# Nanobody interface replacements against a PepSY domain-containing protein

The target was a PepSY domain-containing protein from Gammaproteobacteria.

Target sequence: MVNKSILLSFLIFTGSFLWAAENKAACENISKAQAVSIAQSAIKGKALSASRSKRGDTVVYRVKVLLENGRVRTILVDGCKGQVIKVD

Starting nanobody, numbered sequentially rather than by an antibody scheme: QVQLVESGGGLVQAGGSLRLSCAASGRTFSDKGVGWFRQAPGKERDIVAAISWDGSNTYYADSVKGRFTISRDNAKNTVYLQMNSLKPEDTAVYYCNATPDGDDSENGFDSWGQGTQVTVSS

All structures and binding outcomes described here were computed, not measured.

## The CDR3 loop

Consider G102L, which was predicted to worsen binding greatly. In the starting nanobody, the backbone of G102 formed a hydrogen bond with target K64. With leucine there, the complex could not be modelled reliably, so the cause remained unclear, and the parent sequence was retained.

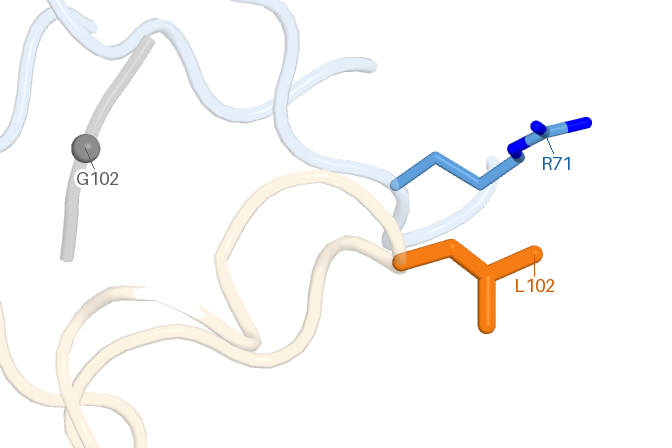
G102L laid onto the parent's pose near target R71, with the old side chain in gray, the new one in orange and target residues in blue. Each close-up shows one of several predicted models, with close polar atoms joined by dashes; the text follows the consensus of the predictions, so the two can differ.

The G108D substitution sharply reduced predicted affinity and was discarded. Binder G108 had only grazed target V72, and the candidate yielded no dependable binding geometry. A charged side chain may have been unwelcome beside that valine, or the loop may have needed the flexibility of glycine.

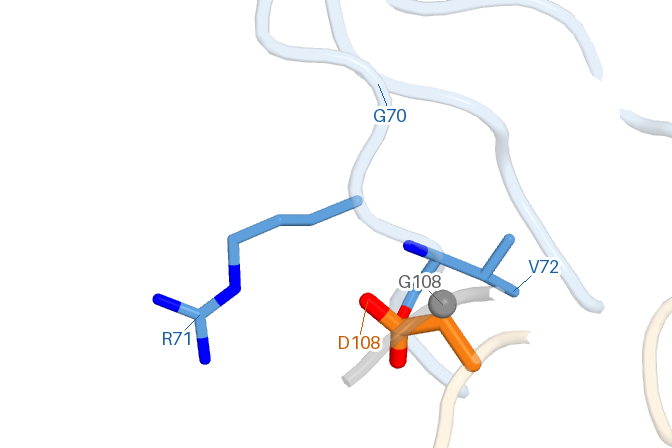
G108D laid onto the parent's pose, with target G70, R71 and V72.

When the binder underwent G102N, the complex was predicted to form more readily, and this candidate became the parent sequence. Asparagine kept the backbone hydrogen bond to target K64 and added no contact, so the contacts did not account for the gain.

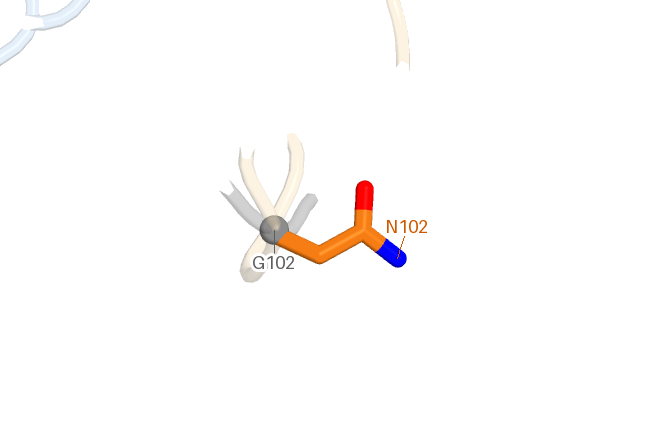
G102N, with no target residue near enough to be drawn.

Variant T99V was computed to be affinity-lowering and was not kept. Binder T99 had rested against target L48 and K64 and formed a hydrogen bond with target S49. Valine, similar in shape but lacking the hydroxyl, preserved the packing and lost the bond. That loss probably outweighed a contact gained between binder W53 and target A50.

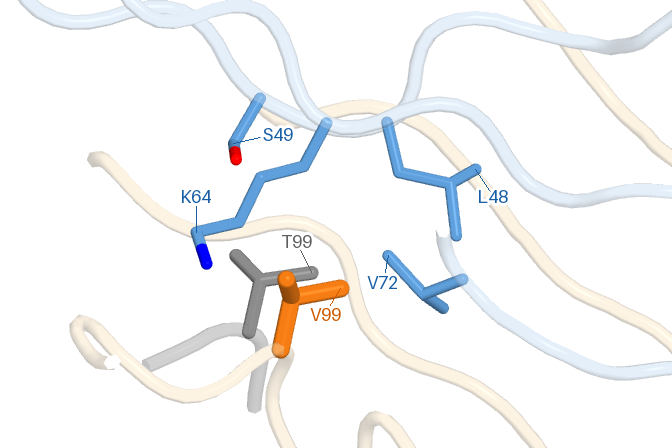
T99V with target L48, S49, K64 and V72.

Consider N107D, which left predicted binding about the same and was not adopted. Asparagine had brushed target R71 and V72, whereas aspartate brushed only V72 and formed no salt bridge. Elsewhere, binder W53 gained contact with target A50, while binder D103 lost its packing against target R62 and approached the like-charged target D88. These shifts may have offset one another.

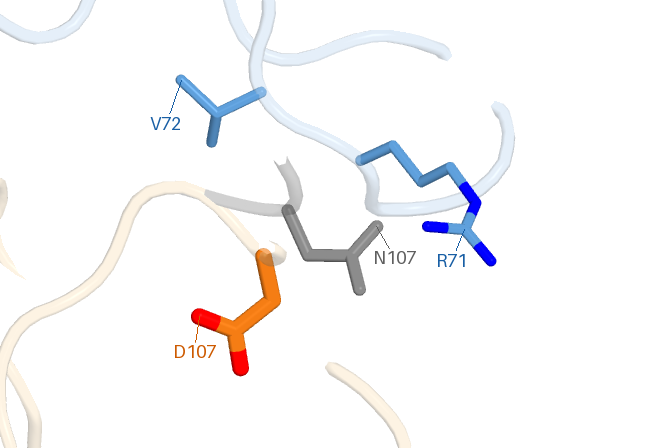
N107D with target R71 and V72.

The N102Y substitution was roughly neutral for predicted affinity, and the parent sequence kept its asparagine. The backbone hydrogen bond to target K64 gave way to glancing contacts with target K64 and T74. Since tyrosine was tolerated, size alone could not explain the earlier result with leucine.

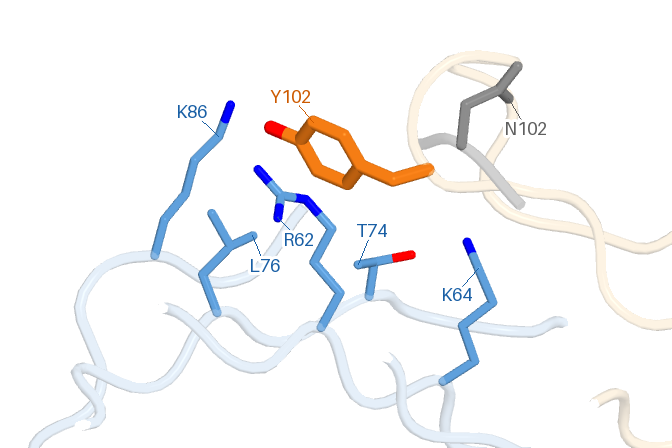
N102Y with target R62, K64, T74, L76 and K86.

With F109W, the complex was expected to form more readily, and the replacement was carried forward. In the parent sequence, F109 lay against target V72, whereas tryptophan reached both V72 and L48. The larger ring probably covered more of the hydrophobic patch formed by these target strand residues.

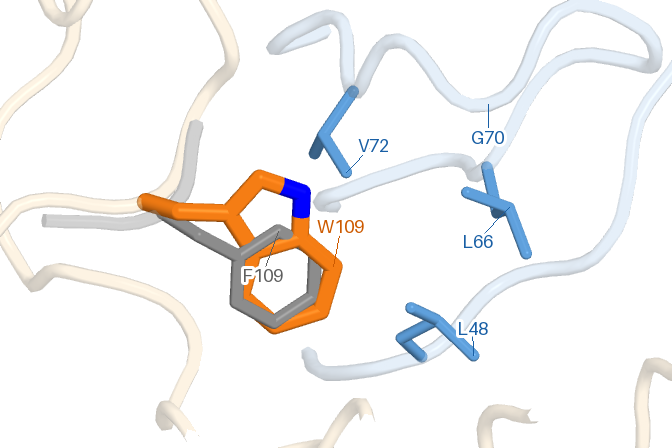
F109W with target L48, L66, G70 and V72.

## CDR2 and the target strand around L48

Variant T58D was classed as affinity-preserving in the predictions and was not taken further. Both threonine and aspartate formed a hydrogen bond with target K46 through the binder backbone. That bond required no particular side chain, and the added negative charge found no partner.

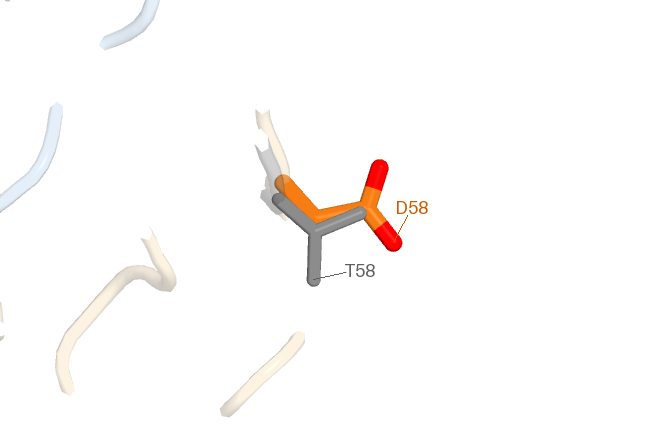
T58D, with no target residue within drawing distance.

Consider S52L, which made predicted binding far worse and was dropped. The small binder S52 had sat against target L48, and the leucine candidate could not be placed on the target with confidence. Although leucine suits a hydrophobic neighbor chemically, there was probably too little room beside the backbone pairing of binder W53 with target L48.

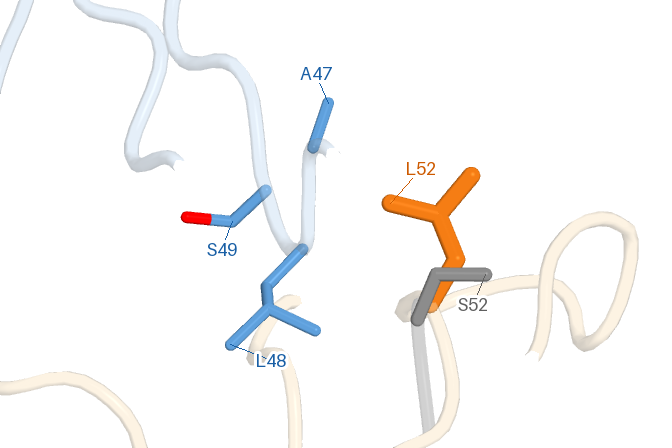
S52L laid onto the parent's pose, with target A47, L48 and S49.

The A50G substitution enhanced predicted affinity and joined G102N and F109W in the parent sequence. Alanine had packed against target L48, while glycine only skimmed target L48 and L66. Binder Y59 gained contacts with target K46 and E68, and binder T58 lost its backbone bond to K46. Removing the methyl group may have let CDR2 settle into a better overall fit.

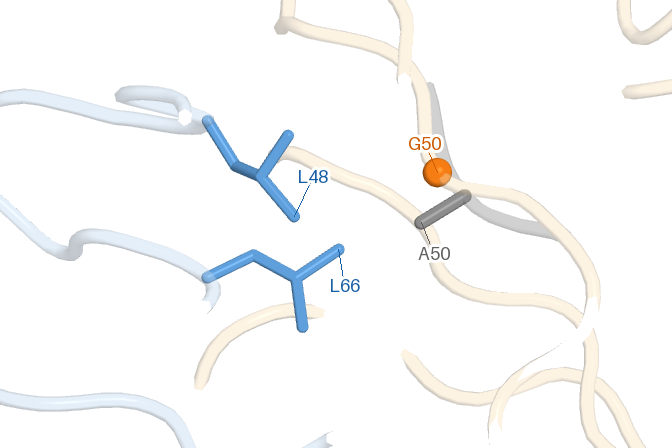
A50G with target L48 and L66.

## Hydrogen bonds from CDR1 and CDR3

After E106G, the complex was predicted to form about as readily as before, and the parent sequence was unchanged. Glycine maintained the hydrogen bond from the binder backbone to target R71. The glutamate side chain therefore appeared to contribute little, despite the nearby positive charge.

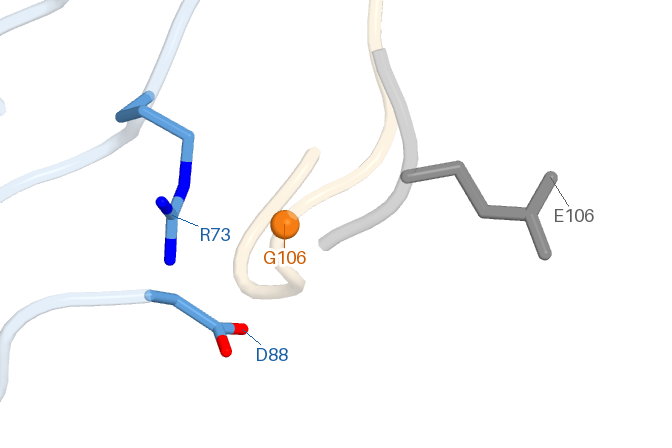
E106G, with the old binder laid onto the new pose and target R73 and D88 shown.

Variant G33S was computed to be strongly affinity-lowering and was set aside. Binder G33, in CDR1, had formed a backbone-to-backbone hydrogen bond with target L48, and serine left no credible model of the complex. So close an approach may have allowed no side chain, or required a backbone conformation that favors glycine.

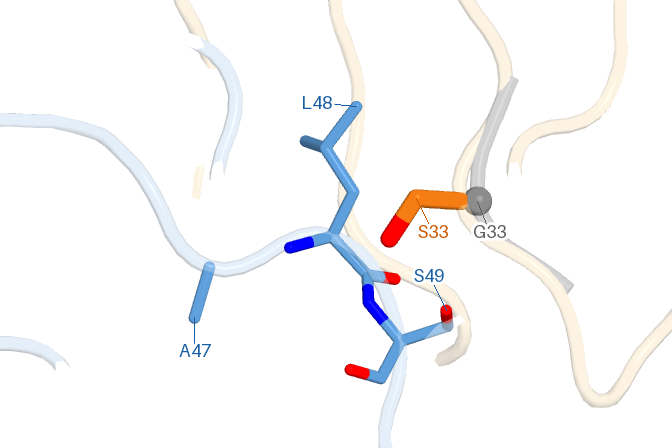
G33S laid onto the parent's pose, with target A47, L48 and S49.

Consider T99N, which weakened predicted binding and was not retained. Asparagine made only marginal contact with target L48, S49 and K64, losing both the packing and the hydrogen bond of threonine. Together with T99V, this suggested that the site favored a compact, branched side chain bearing a hydroxyl, and that polarity alone was insufficient.

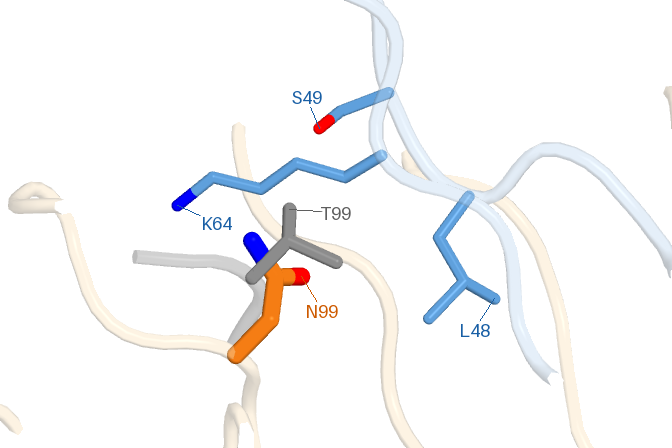
T99N with target L48, S49 and K64.

The N102G substitution, a return to the starting residue, was approximately neutral for predicted affinity, and asparagine stayed. The backbone bond to target K64 persisted, although binder N57 lost its hydrogen bond to target Q40. The earlier advantage of asparagine was thus not evident alongside W109 and G50, and may have depended on the surrounding sequence.

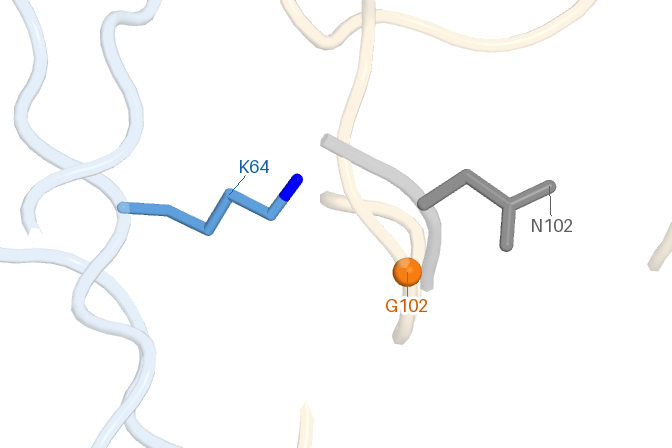
N102G with target K64.

## Side chains near target L48 and L66

When the binder underwent G50P, the complex was predicted to form much less readily, so glycine remained. Proline turned light contact with target L48 and L66 into firm packing. However, binder I47 lost contact with target G70, and the hydrogen bonds from binder N57 to target Q40 and from binder E106 to target R71 disappeared. The rigid ring probably distorted the binder strand or displaced the target, consistent with glycine having outperformed alanine here.

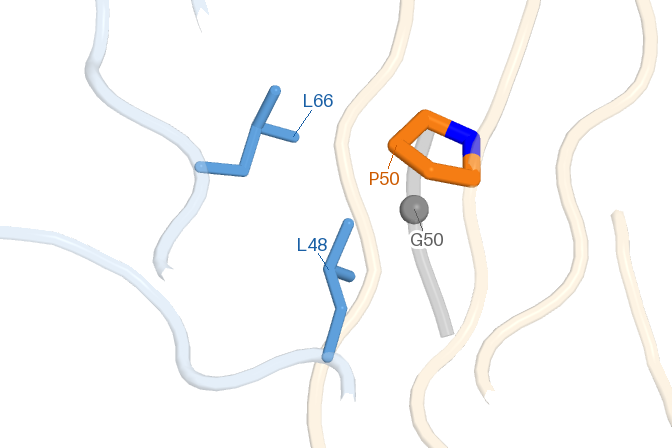
G50P with target L48 and L66.

Variant N57W was modelled as strongly affinity-lowering and was not carried forward. Binder N57 had lain against target K46 and formed hydrogen bonds with target Q40 and the backbone of target A47. Tryptophan contacted target K46, L48 and L66 but made neither bond. Binder Y59 also lost contact with target K46, and binder E106 lost its bond to target R71. Added hydrophobic contact apparently could not replace these interactions.

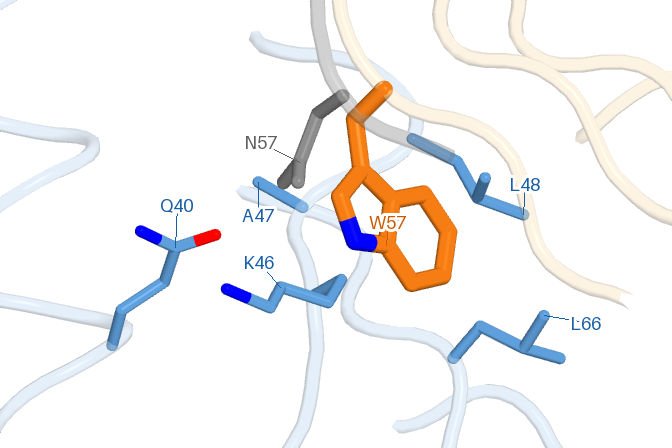
N57W with target Q40, K46, A47, L48 and L66.

Consider the reversion W109F, which worsened predicted binding and left tryptophan in place. In this parent sequence, W109 covered target L48 and V72 and formed a hydrogen bond with the backbone of target G70. Phenylalanine, smaller and without a ring NH, kept only the V72 contact. The exchange thus favored tryptophan in both directions.

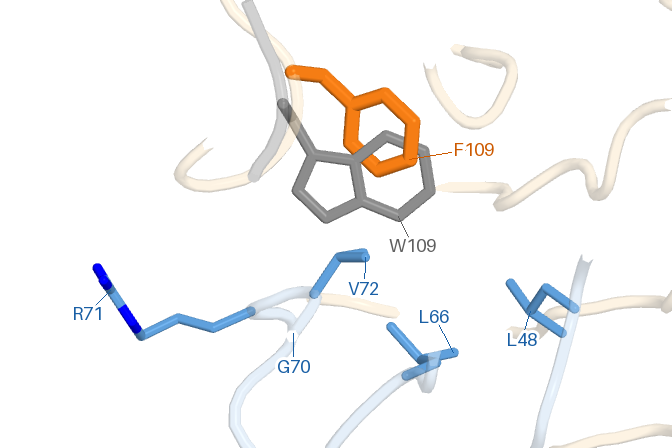
W109F with target L48, L66, G70, R71 and V72.

The Y59E substitution reduced predicted affinity and was not adopted. The ring of binder Y59 had spanned target K46, L66 and E68. Glutamate retained only contact with K46 and formed no salt bridge, while binder T99 gained packing against target S49. Loss of the aromatic surface was the likely cost, perhaps compounded by placing a negative charge near target E68.

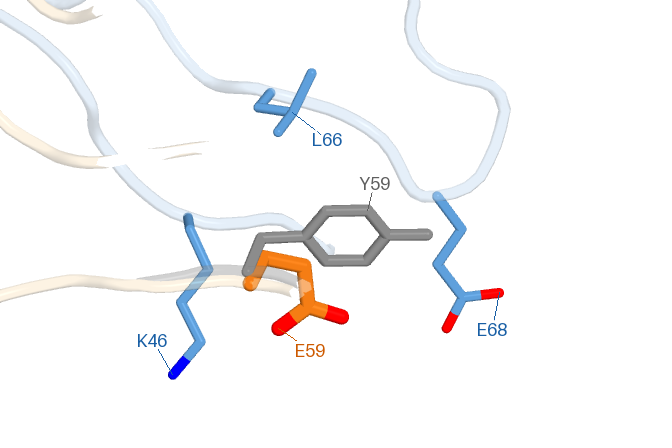
Y59E with target K46, L66 and E68.

## The final design and the target's preferences

The best design carried A50G, G102N and F109W. It was predicted to bind far better than the starting nanobody, with moderate confidence in the modelled interface.

Final sequence: QVQLVESGGGLVQAGGSLRLSCAASGRTFSDKGVGWFRQAPGKERDIVAGISWDGSNTYYADSVKGRFTISRDNAKNTVYLQMNSLKPEDTAVYYCNATPDNDDSENGWDSWGQGTQVTVSS

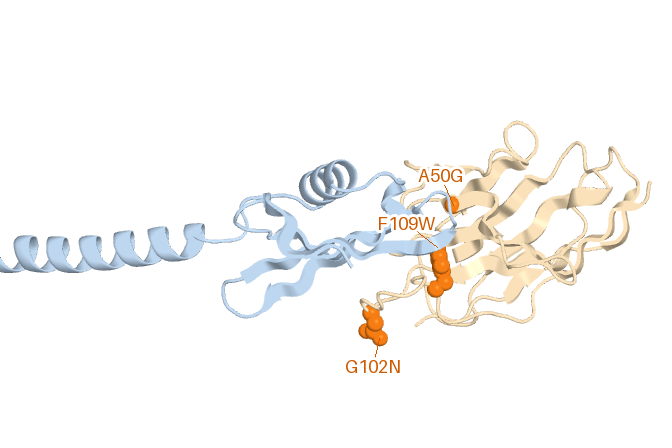
The final complex, with the target in pale blue, the binder in pale orange and the side chains that differ from the start as orange spheres.

The predictions favored an interface centered on target L48, whose backbone paired with binder G33 and W53. Close to this strand, they favored small binder residues: glycine at 33 and 50, and serine at 52. The neighboring target surface suited aromatic side chains, with binder W109 over target L48 and V72 and bonded to G70, and binder Y59 across target K46, L66 and E68.

Specific polar side chains were preferred at binder N57, for target Q40 and A47, and at binder T99, for target S49. Binder W53 also reached target helix residues K32 and V36, binder D103 formed salt bridges with target R62 and K64, and framework I47 met target L66 and G70, but none of these binder positions was varied. Binder positions 58, 106 and 107 tolerated the replacements tried, and position 102 accepted asparagine, glycine or tyrosine, though not leucine.

The predictions disfavored added bulk at binder positions 33, 50 and 52, aspartate at 108, a smaller ring at 109 and glutamate at 59. They also disfavored giving up the hydrogen bonds at binder positions 57 and 99, even where hydrophobic packing was kept or extended.